Scientist: The target is an S100-Z-like protein from gobies (Gobiidae), possibly one domain of it: MPKLAQGMATIKQVFDEYAKGDNQLSKAELSELLRKEFGMEPGQNAAADKMFNALDQDKSNSIDFKEFVTFVASLTLILNE

The starting design is a nanobody, numbered sequentially along its chain: DVQLVESGGGLVQAGGSLRVSCAASGRTDDIFAMGWFRQAPGKEREFVAAIRFFVRKLYYADSVKGRFTISRDSAKNTVYLQMNSLKPEDTAVYYCAANTSPFSINLRRESKYDYWGQGTQVTVSS

Here is the predicted structure of the unmutated complex.
């Protein structure tokens, strides 16, 4: 599989794992994803809420895959500083 | 909504050490990073060090690498700057700053920080 296609497939698989099959991440699901996949400390609930609200551009109280990809791109930039 | 108070500044001999602290209060859950800046008389304020809260990354100005260490006590919402091997050129007012934007990059820039302390004077005598 080409590198870009494999990378996107991995991102989609992680999204689907936490979205529990409804193609949307709730605040709780995003918080768990951040904890397990990025090692965020317990007790950062307000920070996780702030990140969720920044990603929830359409105010749906959930984030879709497009918003999640924007999130991953942003974290990639931070991690590679 | 975020208040930052620096402490620990003072007079120290060249070659000595000093630790300054920054205590955050208010809406501290909104903080994603904290940084230290300094301003010497007649000079522009410059970046010293920063620490991210979620991803444990540390940043230092080249002029302080190997001599200064930034650290965090998350239980006390306090960030420290340990300054060793101090030089007269380190004399400045040291400011603590907080970043409250979850996706900020390039934390060396002042514009990334939304809240600032009043500063603490560090004077290094020869």
């Amino acid at each position: 599989m080409p590198k870009l296609a494999q990378g996107m497939a991995t991102i989609k698989q992680v999204f689907d794992e936490y979205a529990k099959g409804d193609n949307q991440l709730s605040k709780a699901e995003l918080s768990e994803l951040l904890r397990k996949e990025f090692g965020m400390e317990p007790g950062q609930n307000a920070a996780a809420d702030k990140m969720f609200n920044a990603l929830d551009q359409d105010k749906s109280n959930s984030i879709d895959f497009k918003e999640f990809v924007t999130f991953v791109a942003s974290l990639t930039l931070i991690l590679n500083e | 909504d975020v208040q930052l108070v620096e402490s620990g500044g003072g007079l120290v001999q060249a070659g000595g050490s000093l630790r300054v602290s920054c205590a955050a209060s208010g809406r501290t859950d909104d903080i994603f990073a904290m940084g230290w800046f300094r301003q010497a008389p007649g000079k522009e304020r410059e970046f010293v060090a920063a620490i991210r809260f979620f991803v444990r990354k540390l940043y230092y100005a080249d002029s302080v690498k190997g001599r200064f260490t930034i650290s965090r006590d998350s239980a006390k919402n306090t960030v420290y700057l340990q300054m060793n091997s101090l030089k007269p050129e380190d004399t400045a007012v040291y400011y603590c700053a907080a970043n409250t934007s979850p996706f900020s990059i390039n934390l060396r820039r002042e514009s990334k920080y939304d809240y600032w302390g009043q500063g603490t004077q560090v004077t290094v005598s020869s």

How does it sit?

Colleague: Structures and outcomes here are all computed predictions, not measurements. In CDR1, Phe32 rests on the target's Ala47, Lys50 and Met51. In CDR2, Phe54 and Val55 cover nonpolar target residues, while Arg52 and Arg56 form salt bridges with the target's Glu81 and Glu41. In CDR3, Phe103 lies against another largely hydrophobic patch.

Scientist: Briefly, what does histidine in place of the binder's Phe53 do to binding?

Colleague: No predicted effect. Either ring in this CDR2 position only grazes the target's Glu41. The binder's Asp30 gains a salt bridge to target Lys50, without evident benefit.

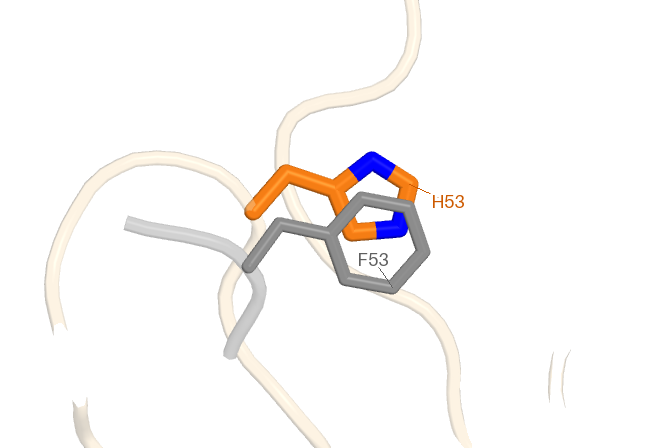
Histidine in place of Phe53, with the old side chain gray and the new orange; target residues, blue in these close-ups, are too distant to appear here. These views use one predicted model apiece and draw its polar contacts as dashes; the description keeps to bonds found in a majority of the models.

Scientist: Does glycine in place of Arg56 give better affinity than the current lead has?

Colleague: No, about equal predicted affinity. The salt bridge to target Glu41 disappears and neighboring contacts shift a little, so that charge pair seems dispensable.

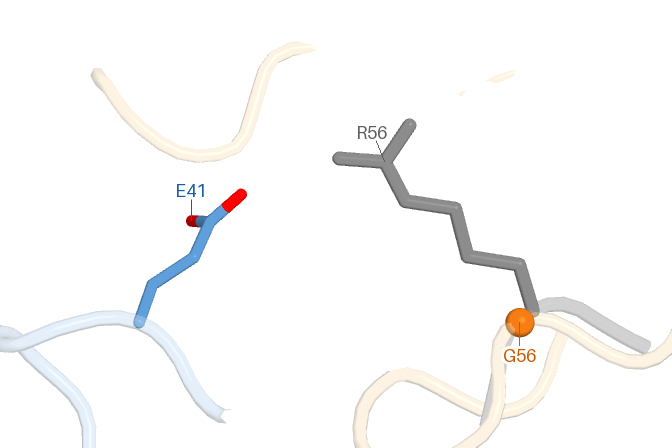
Glycine in place of Arg56, with target Glu41.

Scientist: Is the effect of tyrosine in place of Asp30 positive, negative or null?

Colleague: Null, as modelled. Both side chains merely brush the target's Lys50 from CDR1, so the ring finds nothing substantial to cover.

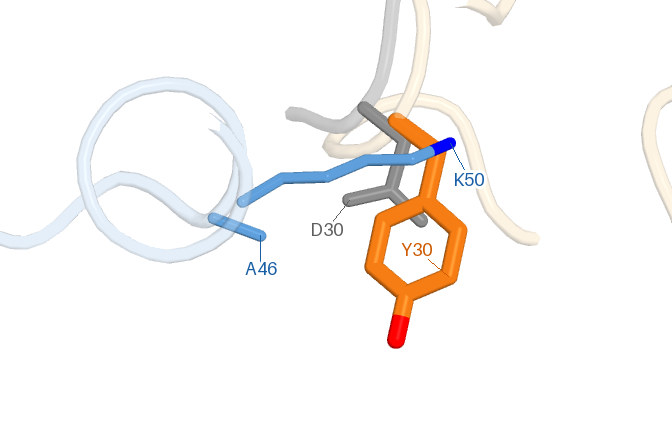
Tyrosine in place of Asp30, with target Ala46 and Lys50.

Scientist: Give me a call on glutamate in place of Thr100.

Colleague: Indifferent; predicted binding is flat. This CDR3 position loses its backbone hydrogen bond to target Lys50, and the new negative charge finds no lasting partner.

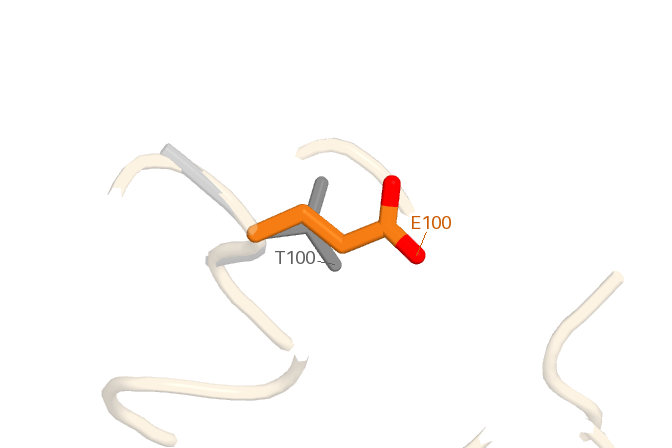
Glutamate in place of Thr100, with the old binder overlaid on the new pose and no target residue in range.

Scientist: Does histidine in place of Asp29 make a better or a worse binder?

Colleague: Neither; it is predicted to stay comparable. Histidine leans on the target's Ala46 as aspartate does, suggesting this CDR1 contact needs no negative charge.

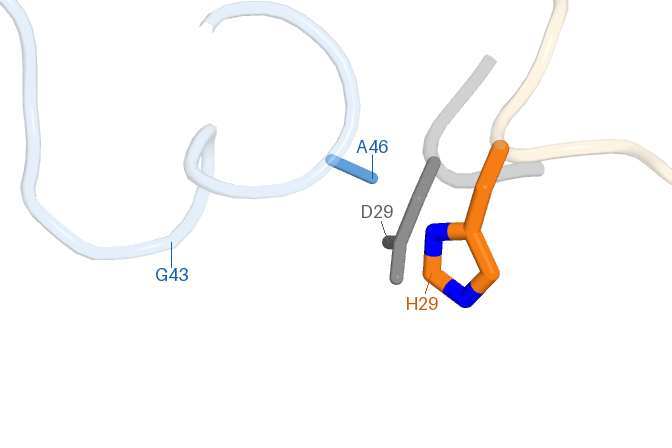
Histidine in place of Asp29, with target Gly43 and Ala46.

Scientist: What about methionine in place of Phe103?

Colleague: No effect on computed binding. Phenylalanine contacts the target's Met51, Leu55, Phe71 and Ser74. Methionine keeps the latter two and trades the others for Leu75 and Ile78. The patch apparently accepts a flexible hydrophobic chain as readily as a ring.

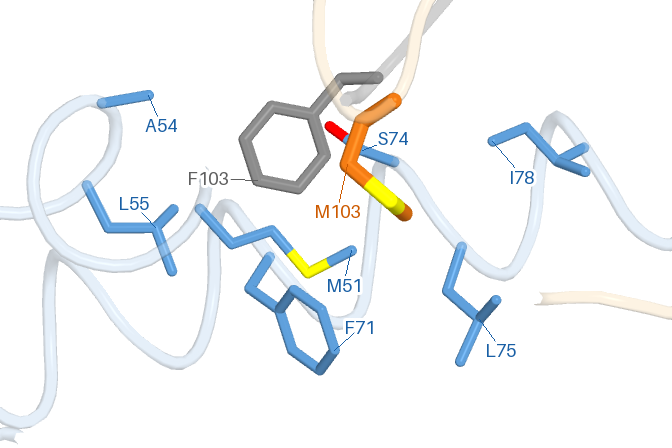
Methionine in place of Phe103, with target Met51, Ala54, Leu55, Phe71, Ser74, Leu75 and Ile78.

Scientist: Does proline in place of Ser101 improve affinity?

Colleague: No, predicted affinity is far poorer. Serine has no consistent target contact, yet the mutant cannot be placed reliably. Proline restricts the backbone and removes an amide hydrogen, so it may distort the CDR3 loop that presents Phe103.

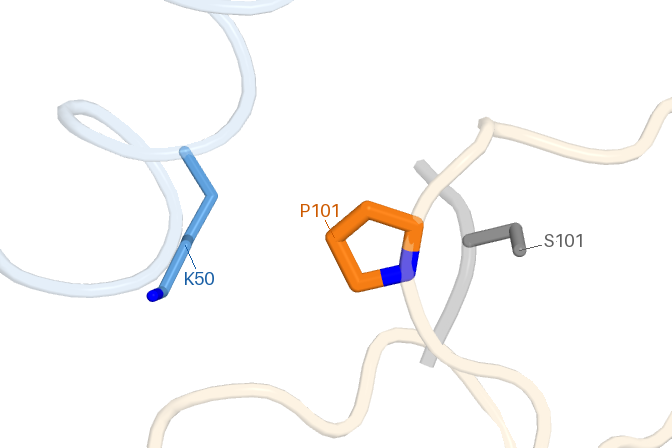
Proline in place of Ser101, with target Lys50.

Scientist: Valine in place of Asp29: positive, negative or null?

Colleague: Null in the prediction. Valine loses the contact with target Ala46, while the binder's Asp30 settles against target Lys50 in a salt bridge, perhaps compensating. The starting design remains the current lead.

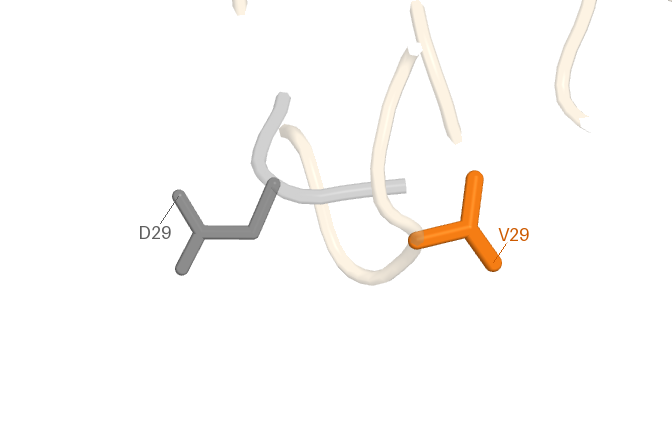
Valine in place of Asp29, with the old binder overlaid on the new pose and no target residue in range.

Scientist: Keep or cut valine in place of Phe54?

Colleague: Keep; predicted binding improves. Phenylalanine lies on the target's Met40, Gln44 and Ala47, whereas valine contacts Leu34, Met40 and Met51. The binder's Val55 now reaches target Phe38 and Leu75, and its Asp30 pairs with target Lys50. The smaller side chain probably lets CDR2 nestle into the hydrophobic surface. This mutant becomes the current lead.

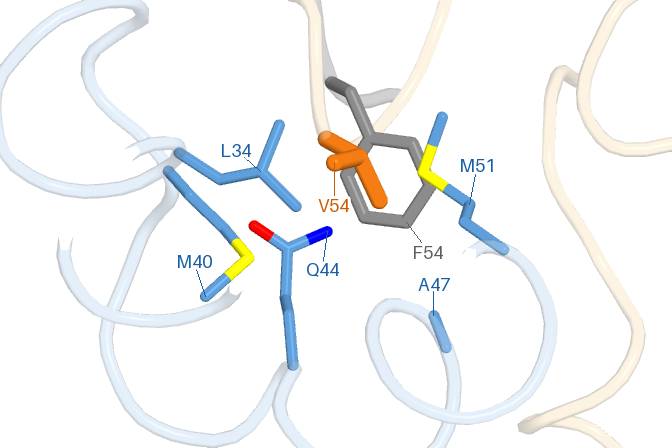
Valine in place of Phe54, with target Leu34, Met40, Gln44, Ala47 and Met51.

Scientist: Is the binder better or worse with histidine in place of that Val54?

Colleague: Much worse, by prediction. Histidine touches the target's Met40 and Ala47 but loses Leu34 and Met51. The binder's Val55 leaves target Phe38 and Leu75, and its framework Ser74 loses a hydrogen bond to target Glu41. A larger, polar ring seems poorly suited to this greasy site.

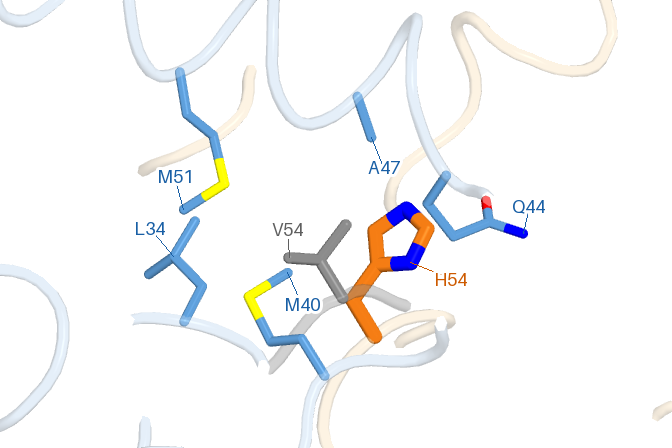
Histidine in place of Val54, with target Leu34, Met40, Gln44, Ala47 and Met51.

Scientist: Briefly, leucine in place of the binder's Val55?

Colleague: It impairs predicted binding. Leucine keeps the target's Phe38 but exchanges Leu75 for Ile78 and Leu79. The binder's Val54 also loses target Leu34, and the framework bond to Glu41 goes. Both side chains are hydrophobic, so the extra length may be nudging CDR2 out of position.

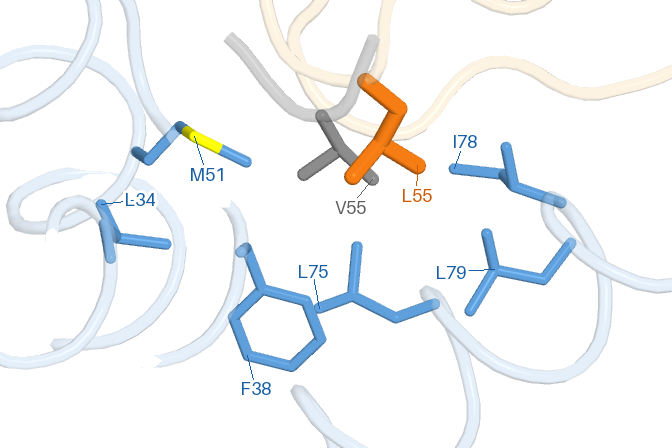
Leucine in place of Val55, with target Leu34, Phe38, Met51, Leu75, Ile78 and Leu79.

Scientist: Does alanine in place of Asp29 beat the current lead on affinity?

Colleague: No, the computed affinity is about equal. Aspartate's contact with target Ala46 gives way to glancing ones with Ala46, Ala47 and Lys50. As with histidine and valine, side-chain identity seems to matter little here.

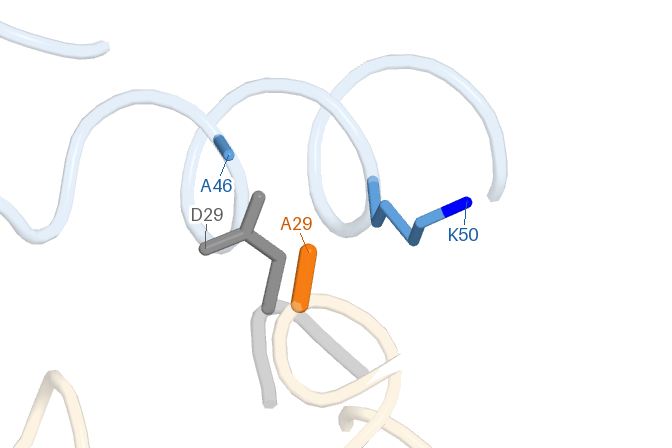
Alanine in place of Asp29, with target Ala46 and Lys50.

Scientist: Which way does glycine in place of Ala33 move affinity?

Colleague: The predicted effect is null. Neither residue engages the target steadily from this CDR1 position. The binder's Ser74 and Ile105 lose contacts with target Glu41 and Glu81, respectively, at no apparent cost.

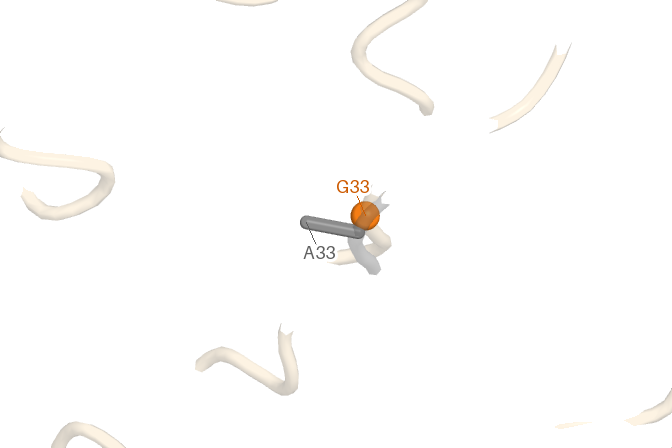
Glycine in place of Ala33, with no target residue close enough to show.

Scientist: Your call on methionine in place of Phe32?

Colleague: Keep; binding is expected to improve. Methionine covers the same target residues, Ala47, Lys50 and Met51, so the visible changes lie elsewhere. The binder's Val54 adds target Ala47, and its Pro102 meets target Lys50 and Ala54, although hydrogen bonds to target Glu81 and Glu41 are lost. A slimmer, flexible chain may let the neighboring loops close in. The current lead now carries Met32 and Val54.

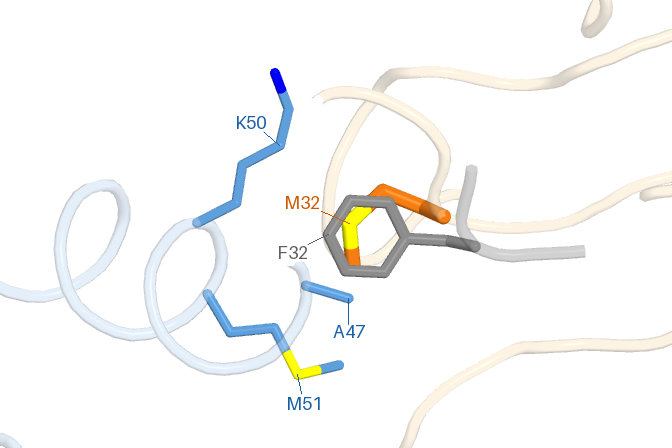
Methionine in place of Phe32, with target Ala47, Lys50 and Met51.

Scientist: Does phenylalanine back in place of Val54 make that binder better or worse?

Colleague: Worse, as predicted structures go. The ring keeps valine's target partners and adds Phe71, and the binder's Lys57 regains a hydrogen bond to the backbone of target Glu81. But its Val55 loses target Phe38 and Leu75, and its Pro102 loses target Met51. Bulk here seems to cost the neighbors their packing.

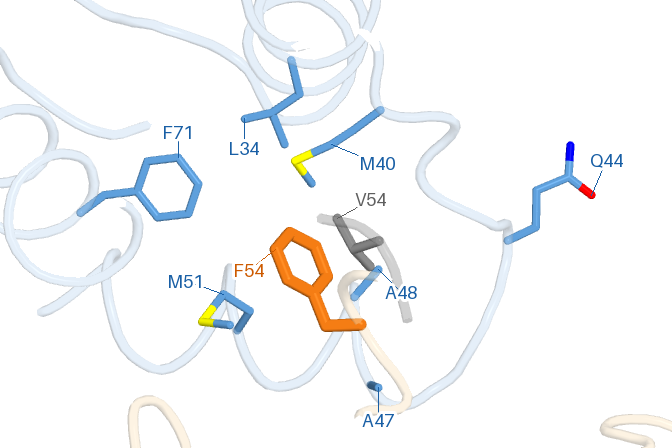
Phenylalanine in place of Val54, with target Leu34, Met40, Gln44, Ala47, Ala48, Met51 and Phe71.

Scientist: And arginine in place of Val54?

Colleague: It sharply impairs predicted binding. Valine sits among the target's Leu34, Met40, Ala47 and Met51, while the arginine mutant has no dependable pose. A long, charged side chain is presumably hard to bury there.

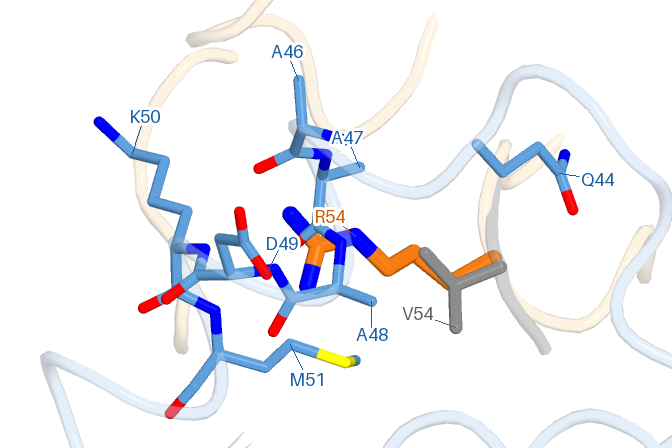
Arginine in place of Val54, overlaid on the earlier design's pose, with target Gln44 and Ala46 through Met51.

Scientist: Does asparagine in place of Thr100 give better affinity?

Colleague: No, about equal in the modelling. The hydrogen bond to target Lys50 persists, plausibly because it uses the binder's backbone. The binder's Asp30 also comes to rest on that lysine, without a clear gain.

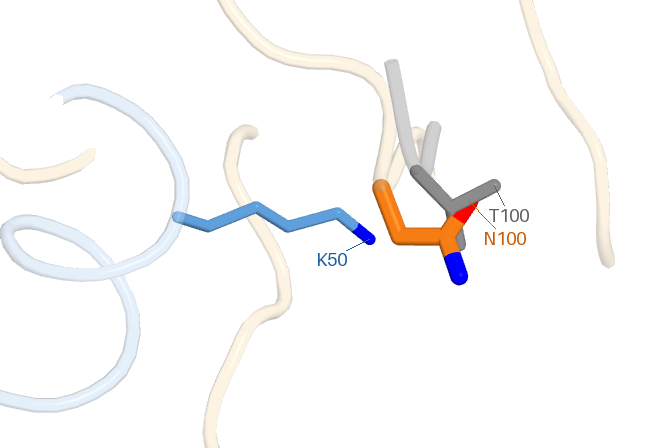
Asparagine in place of Thr100, with target Lys50.

Scientist: Is the effect of tyrosine in place of Thr100 positive, negative or null?

Colleague: Predicted positive, so it joins the current lead. Tyrosine keeps the same backbone bond to target Lys50. In CDR1, Asp30 gains contact with target Ala46 and a backbone hydrogen bond to Lys50, though the binder's Arg27 brings a like charge near that lysine. The ring might help position CDR1, but its own contacts do not explain the gain.

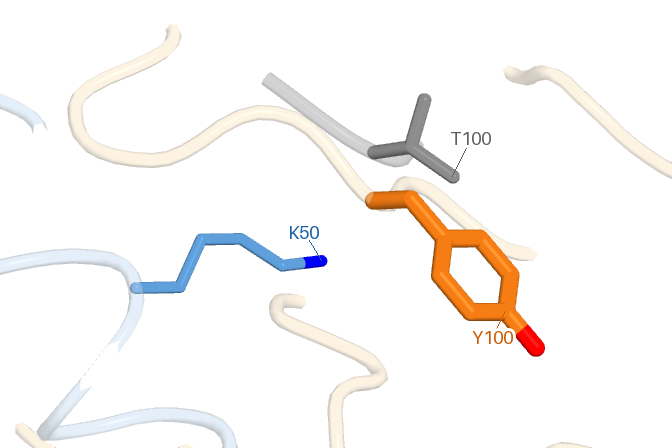
Tyrosine in place of Thr100, with target Lys50.

Scientist: Which design comes out best overall?

Colleague: The one with valine in place of Phe54, methionine in place of Phe32 and tyrosine in place of Thr100: DVQLVESGGGLVQAGGSLRVSCAASGRTDDIMAMGWFRQAPGKEREFVAAIRFVVRKLYYADSVKGRFTISRDSAKNTVYLQMNSLKPEDTAVYYCAANYSPFSINLRRESKYDYWGQGTQVTVSS

It is predicted to bind far better than the starting design, with moderate confidence in the interface.

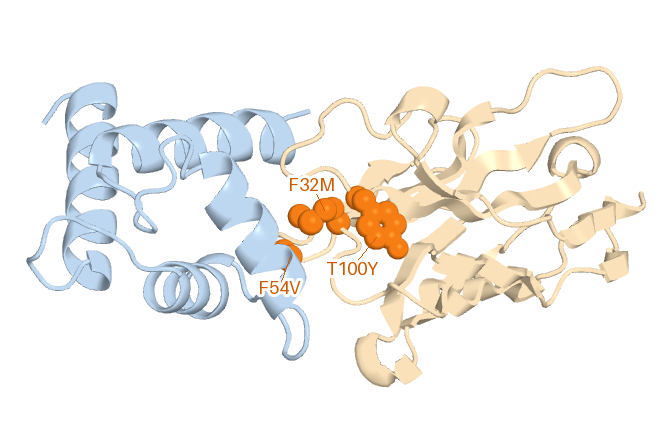
The final complex, with the target pale blue, the binder pale orange and the substituted side chains as orange spheres.

Scientist: So what does this target want from a binder?

Colleague: The predictions favor closely fitted hydrophobic side chains. Binder position 54 does best with compact valine against the target's Leu34, Met40, Ala47 and Met51. Position 55 prefers valine to leucine against target Phe38, Leu75 and Leu79. Methionine suits position 32, over target Ala47, Lys50 and Met51. Position 103 accepts phenylalanine or methionine against target Phe71 and its neighbors, and tyrosine is favored at 100, for uncertain reasons.

Around this core, the binder's Asp30 pairs with target Lys50, Arg52 with Glu81, and Arg72 with Glu41, though the need for these bridges is not established. Binder positions 29, 30, 33, 53 and 56 tolerate the substitutions tried. The predictions argue against large, polar or charged side chains at 54, extra length at 55, and proline at 101.